# Shaping a minibinder against a Marinomonas YqcC-like protein

The target is a YqcC-like domain-containing protein from Marinomonas. Its binding site combines helices and loops, with aromatic and methionine side chains lying among charged ones.

The target sequence, possibly one domain of the protein: MNTAYPMHSRLAELLINVEMVMREGGLWECEPPSEQAMQSNVPFCVDTMSFAQWLRYIMVEKFKVLIEHGAPLPKQCHVSPMAVEAFKEMDPTVLKNLVKRLDKIDQHLSSQTLSDNSVS

The starting minibinder, 66 residues long: MQRLFRRLRRLVERLGLSPEEANYLIYIFFFASEEEAREALERAEDPDIREFLRELIEEKRRRARQ

Modelled complex:
Amino acid sequence: MNTAYPMHSRLAELLINVEMVMREGGLWECEPPSEQAMQSNVPFCVDTMSFAQWLRYIMVEKFKVLIEHGAPLPKQCHVSPMAVEAFKEMDPTVLKNLVKRLDKIDQHLSSQTLSDNSVS
Amino acid sequence: MQRLFRRLRRLVERLGLSPEEANYLIYIFFFASEEEAREALERAEDPDIREFLRELIEEKRRRARQ
């Protein structure tokens, strides 16, 4: 199948990398959020669901839907600062890799704004 | 960043924002450009939301300079 959306295809690859790092750190095996949390799930990382649940079941799923429909992608993904705080007690090597992968998504999405004056 | 996120959480609870309104602010927080955040500020009516957005815009500017 020919892909007409290179930006979306690359994002799909980056999401797989995030999943792989989360699996390596034991973060991917989290329980799905409750139905109640899903219906009013923003922002619930502190009270109703963990940040790992939010990454896997909210952010990744929303990106997958955008990819599936060829919909406009977000301009940024500044999620890594929250990951640093939420996972500060885990294995530092796994956290560093996760931050790197989240930052790669942000870099990819930010490249969509080619009208940035810094590209002189 | 975590300070502003906790403030956002409190605003959602205190103001009783709908899931749609909360999702929009979360989008602005994590995924929107500075310009999109400025557009959100121009449209926002609640004073506490406007103050939150002003602080968020400054944070996005600071990160862009790094």

At the outset, the binder's first helix sets Q2 and F5 against target M82. Its second helix brings F30 and F31 onto target W54 and V79, and its fourth reaches target H78 through R63.

Every structure and binding effect here is predicted by computation, not measured. Each trial mutates the best design so far, and only improvements carry forward.

## The helices around target M82 and H78

Would L to F at position 8, with F to M at position 30, change binding? Yes, it is predicted to weaken. Binder L8, in helix 1, has no steady target contact, while F30 rests on target W54, V79 and M82. The variant cannot be placed reliably, and neither mutation can be singled out.

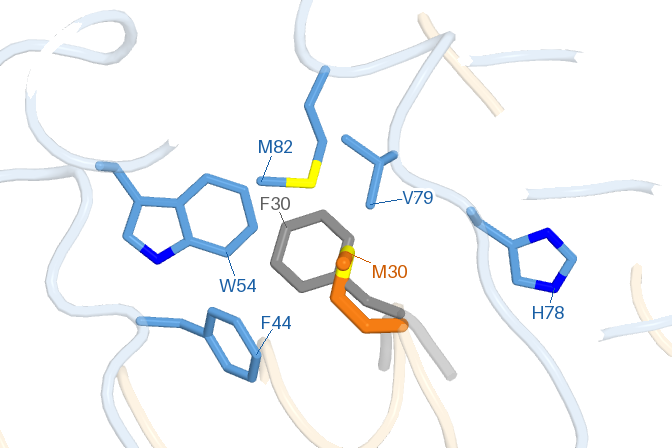
F to M at position 30, old side chain gray and new orange, with target F44, W54, H78, V79 and M82 in blue. Only one of the repeated predictions is pictured each time, with dashes for its possible hydrogen bonds; the description keeps to bonds found in a majority of the models.

Should Q to E at position 2, with A to F at position 22, count as a gain? No, predicted binding falls, and the binder's placement becomes uncertain. Binder Q2 touches target E85, which might repel a glutamate. In helix 2, phenylalanine might crowd the spot where A22 meets target V42.

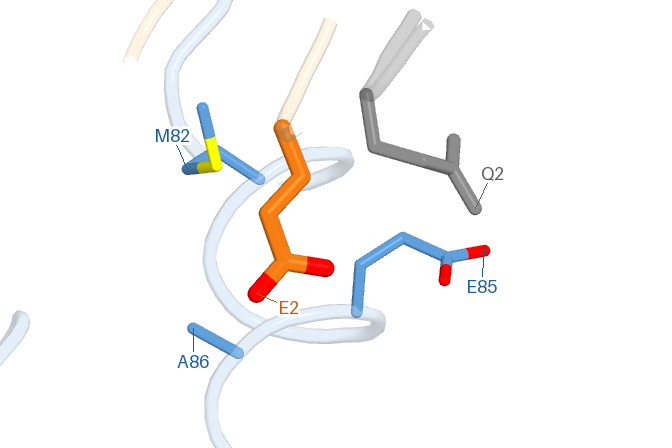
Q to E at position 2, beside target M82, E85 and A86.

V to M at position 12 and R to L at position 63: keep or toss? Toss, as modelled binding worsens, with no dependable complex. Binder V12 only grazes target V42, while R63 hydrogen-bonds to target H78. Leucine's side chain cannot make that bond, though either mutation could be responsible.

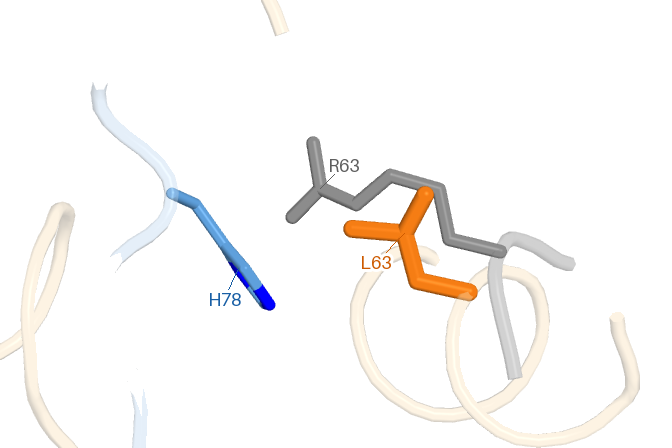
R to L at position 63, beside target H78.

Where does F to A at position 30 stand against the starting design? Ahead in predicted binding, so it becomes the best design so far. Alanine gives up the ring's packing but retains the backbone hydrogen bond with target H78. The binder shifts: Q2 reaches target V84, and F5 and R6 reach target E85, while R9 loses its salt bridge to target D47. Removing bulk may let the helices settle more favorably.

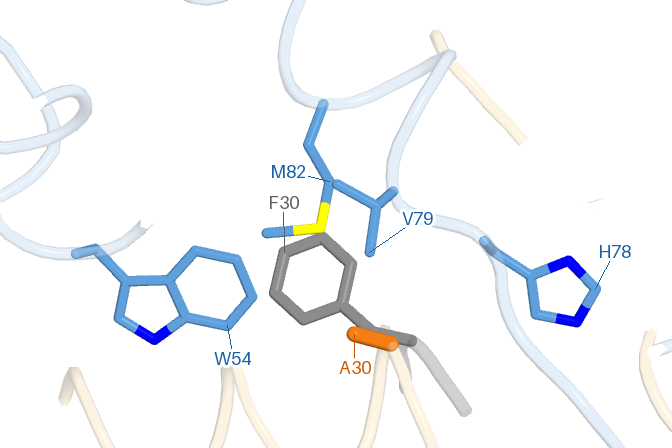
F to A at position 30, with target W54, H78, V79 and M82.

Would F to L at position 5, with A to W at position 30, make a difference? Yes, predicted binding is far weaker, and no reliable arrangement emerges. The pair removes the binder's ring from target M82 and E85 and puts a large side chain where the two backbones meet.

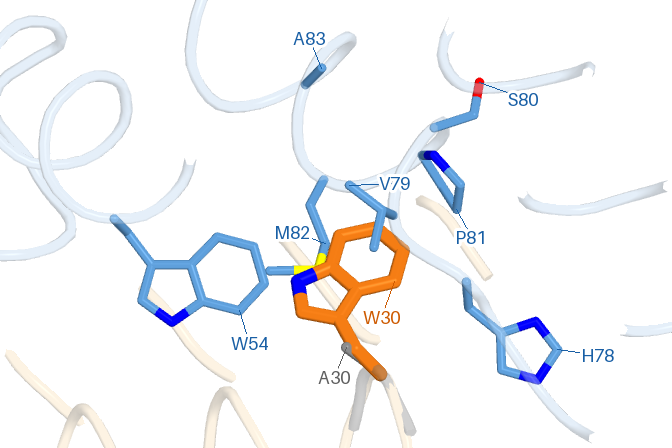
A to W at position 30, overlaid on the earlier pose, with target W54, H78, V79 and M82.

## Helix 1 and the target's loops

Is F to I at position 5 a gain for binding? No, it is a predicted loss. Isoleucine still touches target M82 and E85, but binder Q2 loses its hydrogen bond to that glutamate. A branched side chain may fit this surface less well than a flat ring.

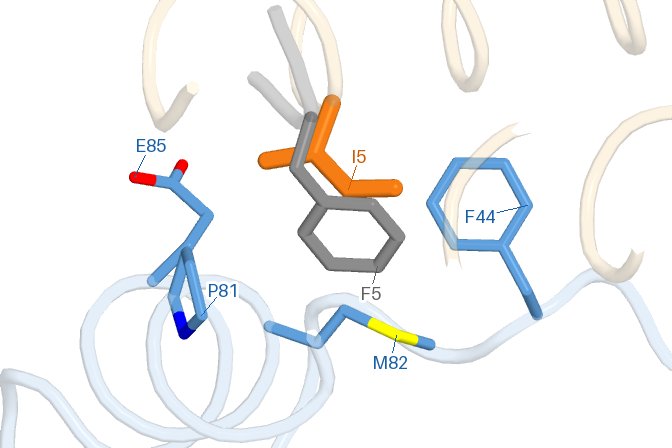
F to I at position 5, with target F44, P81, M82 and E85.

K to L at position 60: keep or toss? Either, since predicted binding is about the same, so lysine stays. This helix 4 position loses its hydrogen bond to target Q76. New contacts elsewhere, including a backbone hydrogen bond from binder F29 to target H78, may compensate.

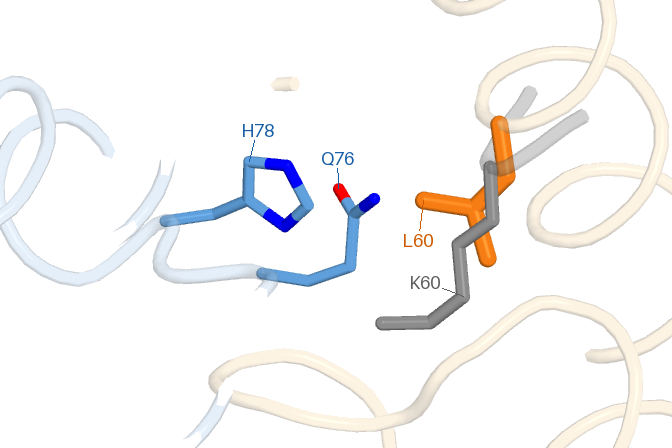
K to L at position 60, near target Q76 and H78.

Where does F to R at position 5, with N to Q at position 23, leave the binder? Far behind in predicted binding, without a trustworthy placement. Arginine puts charge where a ring met target M82, and glutamine lengthens a helix 2 side chain that touched target F44. Either could hurt.

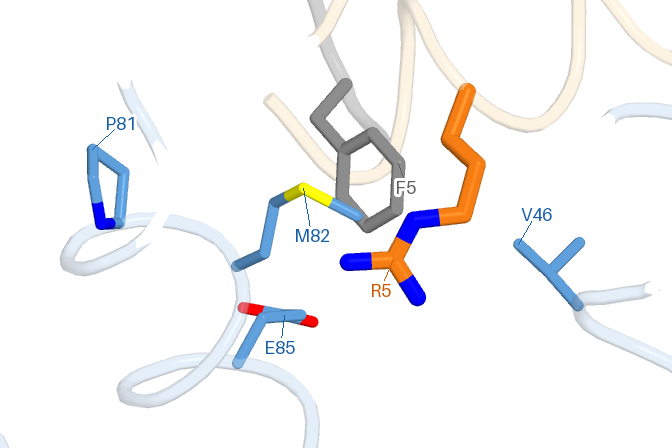
F to R at position 5, with target V46, P81, M82 and E85.

Would F to L at position 5 alone alter binding? Yes, it is predicted to be far weaker, with no convincing complex. This mutation could therefore account for the earlier loss alongside tryptophan. Both leucine and isoleucine fall short, suggesting that hydrophobicity alone is insufficient against target M82 and E85.

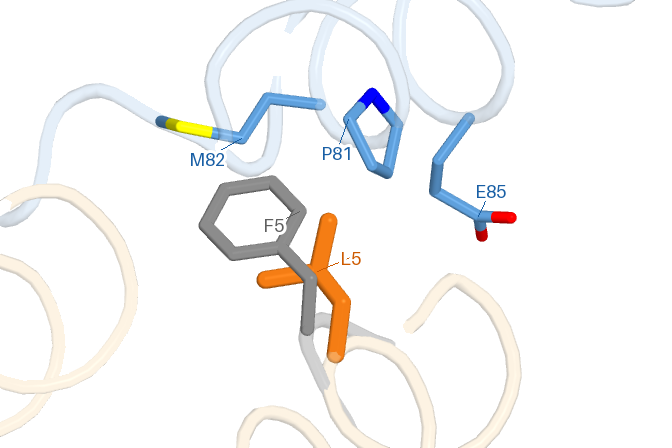
F to L at position 5, with target P81, M82 and E85.

Should K to M at position 60 be considered a gain? No, the computed effect is neutral, and lysine remains. Methionine loses the hydrogen bond to target Q76 and only brushes target H78. As with leucine, binder F29 gains a backbone hydrogen bond to that histidine.

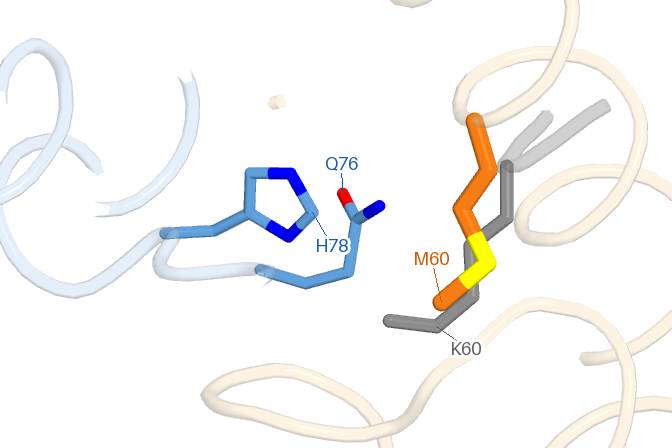
K to M at position 60, near target Q76 and H78.

E to R at position 13: keep or toss? Keep, because predicted binding improves. The helix 1 glutamate has no steady contact, whereas arginine lies against target V46, although binder I26 loses touch with target F44. Reversing the charge may also suit this loop, since E13 sat near the target's acidic D47 in the starting design.

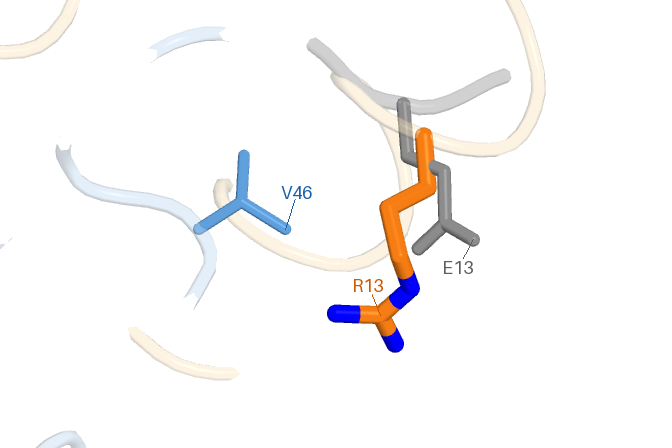
E to R at position 13, beside target V46.

How does R to V at position 9, with A to V at position 30, compare with the best design so far? Its predicted binding is far behind. Binder R9 hydrogen-bonds to the backbone of target C45 and V46, while V9 merely touches C45. Binder V30 gains packing against target W54 and M82, but neighboring F31 loses target W54 and V79. Lost bonds, crowding or both could explain the drop.

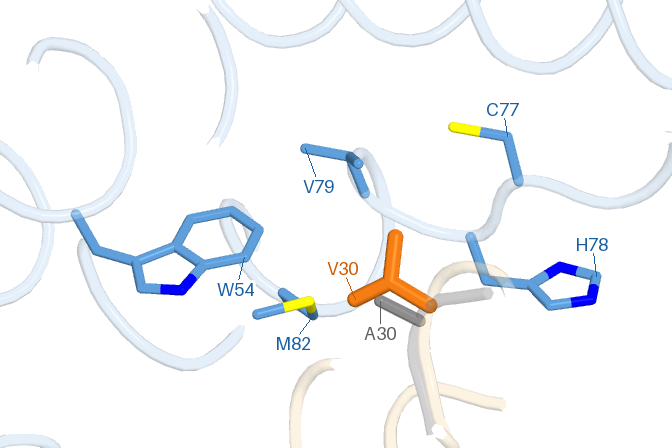
A to V at position 30, with target W54, C77, H78, V79 and M82.

## Helix 2 and the edges of the site

Would I to V at position 28 affect binding? No, essentially not in the prediction, and isoleucine stays. Neither side chain makes steady target contact from this helix 2 position, so trimming a carbon plausibly matters little.

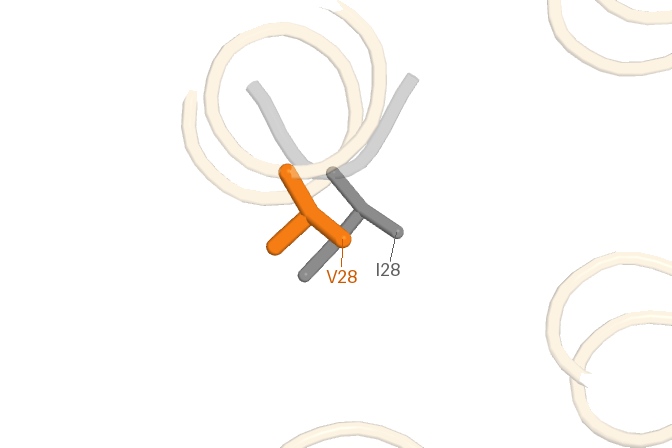
I to V at position 28, with no target residue close enough to draw.

Do I to M at position 26 and Y to E at position 27 amount to a gain? Yes, predicted binding improves, and both carry forward. Binder I26 touches target C45 and W54, whereas flexible methionine reaches the hydrophobic group of target F51, W54 and M82. Binder Y27 has no steady partner, but E27 forms a salt bridge with target K62. Binder N23 also gains a hydrogen bond to target W54. The credit cannot be divided between the mutations.

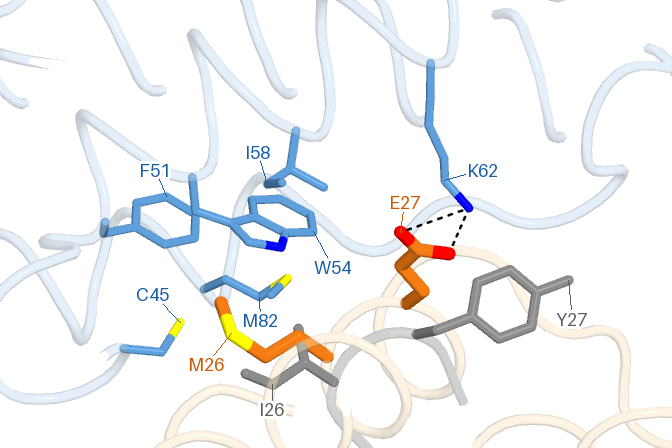
I to M at position 26 and Y to E at position 27, with target C45, F51, W54, I58, K62 and M82.

K to S at position 60: keep or toss? Either, as modelled binding hardly changes, and lysine is retained. The short serine loses contact with target Q76, suggesting again that this contact contributes little.

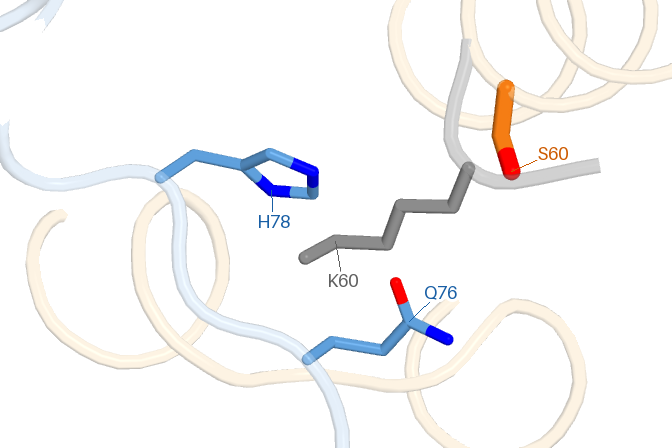
K to S at position 60, near target Q76 and H78.

Where does M to N at position 26, with K to L at position 60, stand? Level in predicted binding, so neither is adopted. Binder N26 keeps target W54 and M82 but loses F51, and binder L60 only skims target Q76 and H78. Binder E27 also loses its salt bridge, while N23 rearranges against target W54. The contacts do not clearly explain why these losses are tolerated.

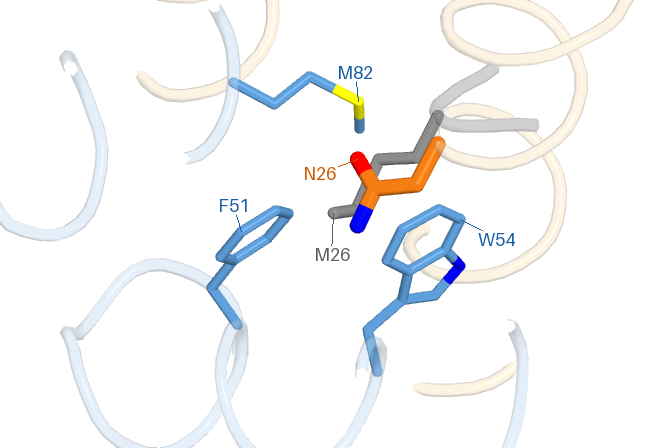
M to N at position 26, with target F51, W54 and M82.

Would V to I at position 12, with R to A at position 63, change binding? Yes, it is predicted to strengthen, and both are kept. Position 12 trades glancing contacts with target P43 and V46 for one with F44, and position 63 largely lets go of target H78. The benefit may be indirect: binder P19 now meets target F44, A30 meets target W54, and K60 gains a backbone hydrogen bond to target Q76.

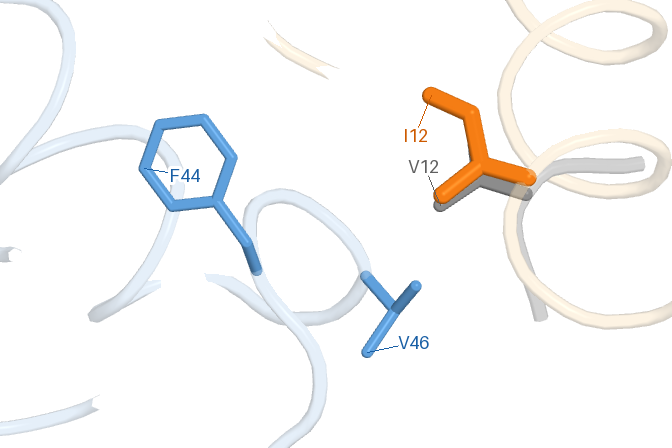
V to I at position 12, near target F44 and V46.

Should A to G at position 32 count as a gain? No, predicted binding is about the same, and alanine stays. Either residue in this binder loop only grazes target Q76. Binder R9 loses its hydrogen bond to the backbone of target C45, at no evident cost.

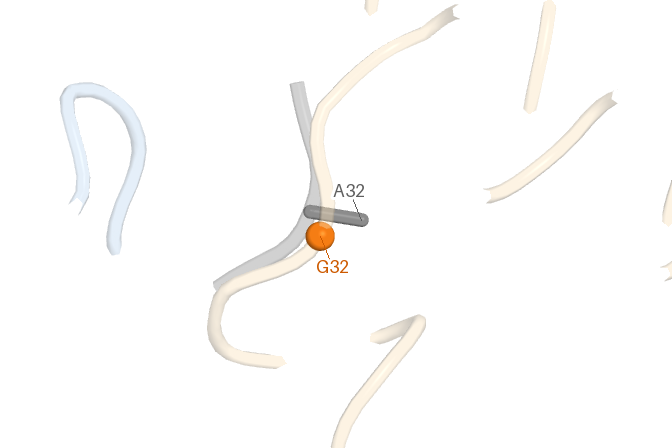
A to G at position 32, with no target residue close enough to draw.

## The whole interface

The best design overall carries I12, R13, M26, E27, A30 and A63, and its predicted binding is far better than the starting design's.

Its sequence: MQRLFRRLRRLIRRLGLSPEEANYLMEIFAFASEEEAREALERAEDPDIREFLRELIEEKRRAARQ

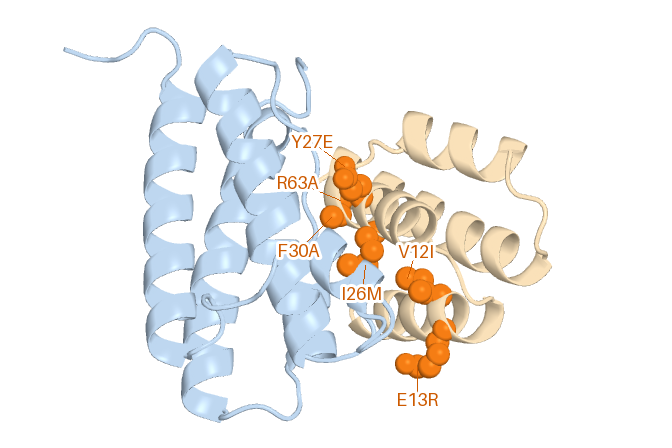
The final complex, target pale blue and binder pale orange, with side chains that differ from the start as orange spheres.

On binder helix 1, the predictions favor an aromatic F5 against target F51, M82 and E85, flanked by polar Q2 and positive R6, both bonded to that glutamate. Arginine suits position 13, near target V46. Binder R9 hydrogen-bonds to the same loop, though it is never mutated alone.

On helix 2, they favor a small residue at position 30, where the backbone pairs with target H78, beside F31 in the hydrophobic patch around target W54, F63 and V79. Binder M26 and E27 help as a pair, offering flexible packing and a charge opposite target K62, although neither contact pattern appears indispensable. At the edges, binder I12 and A63 are also favored together, while positions 28, 32 and 60 tolerate the substitutions tried.

The predictions argue most clearly against replacing binder F5 with a branched aliphatic side chain. They also discourage bulk at position 30 and, less certainly, removing R9's hydrogen bonds or placing an acid beside target E85.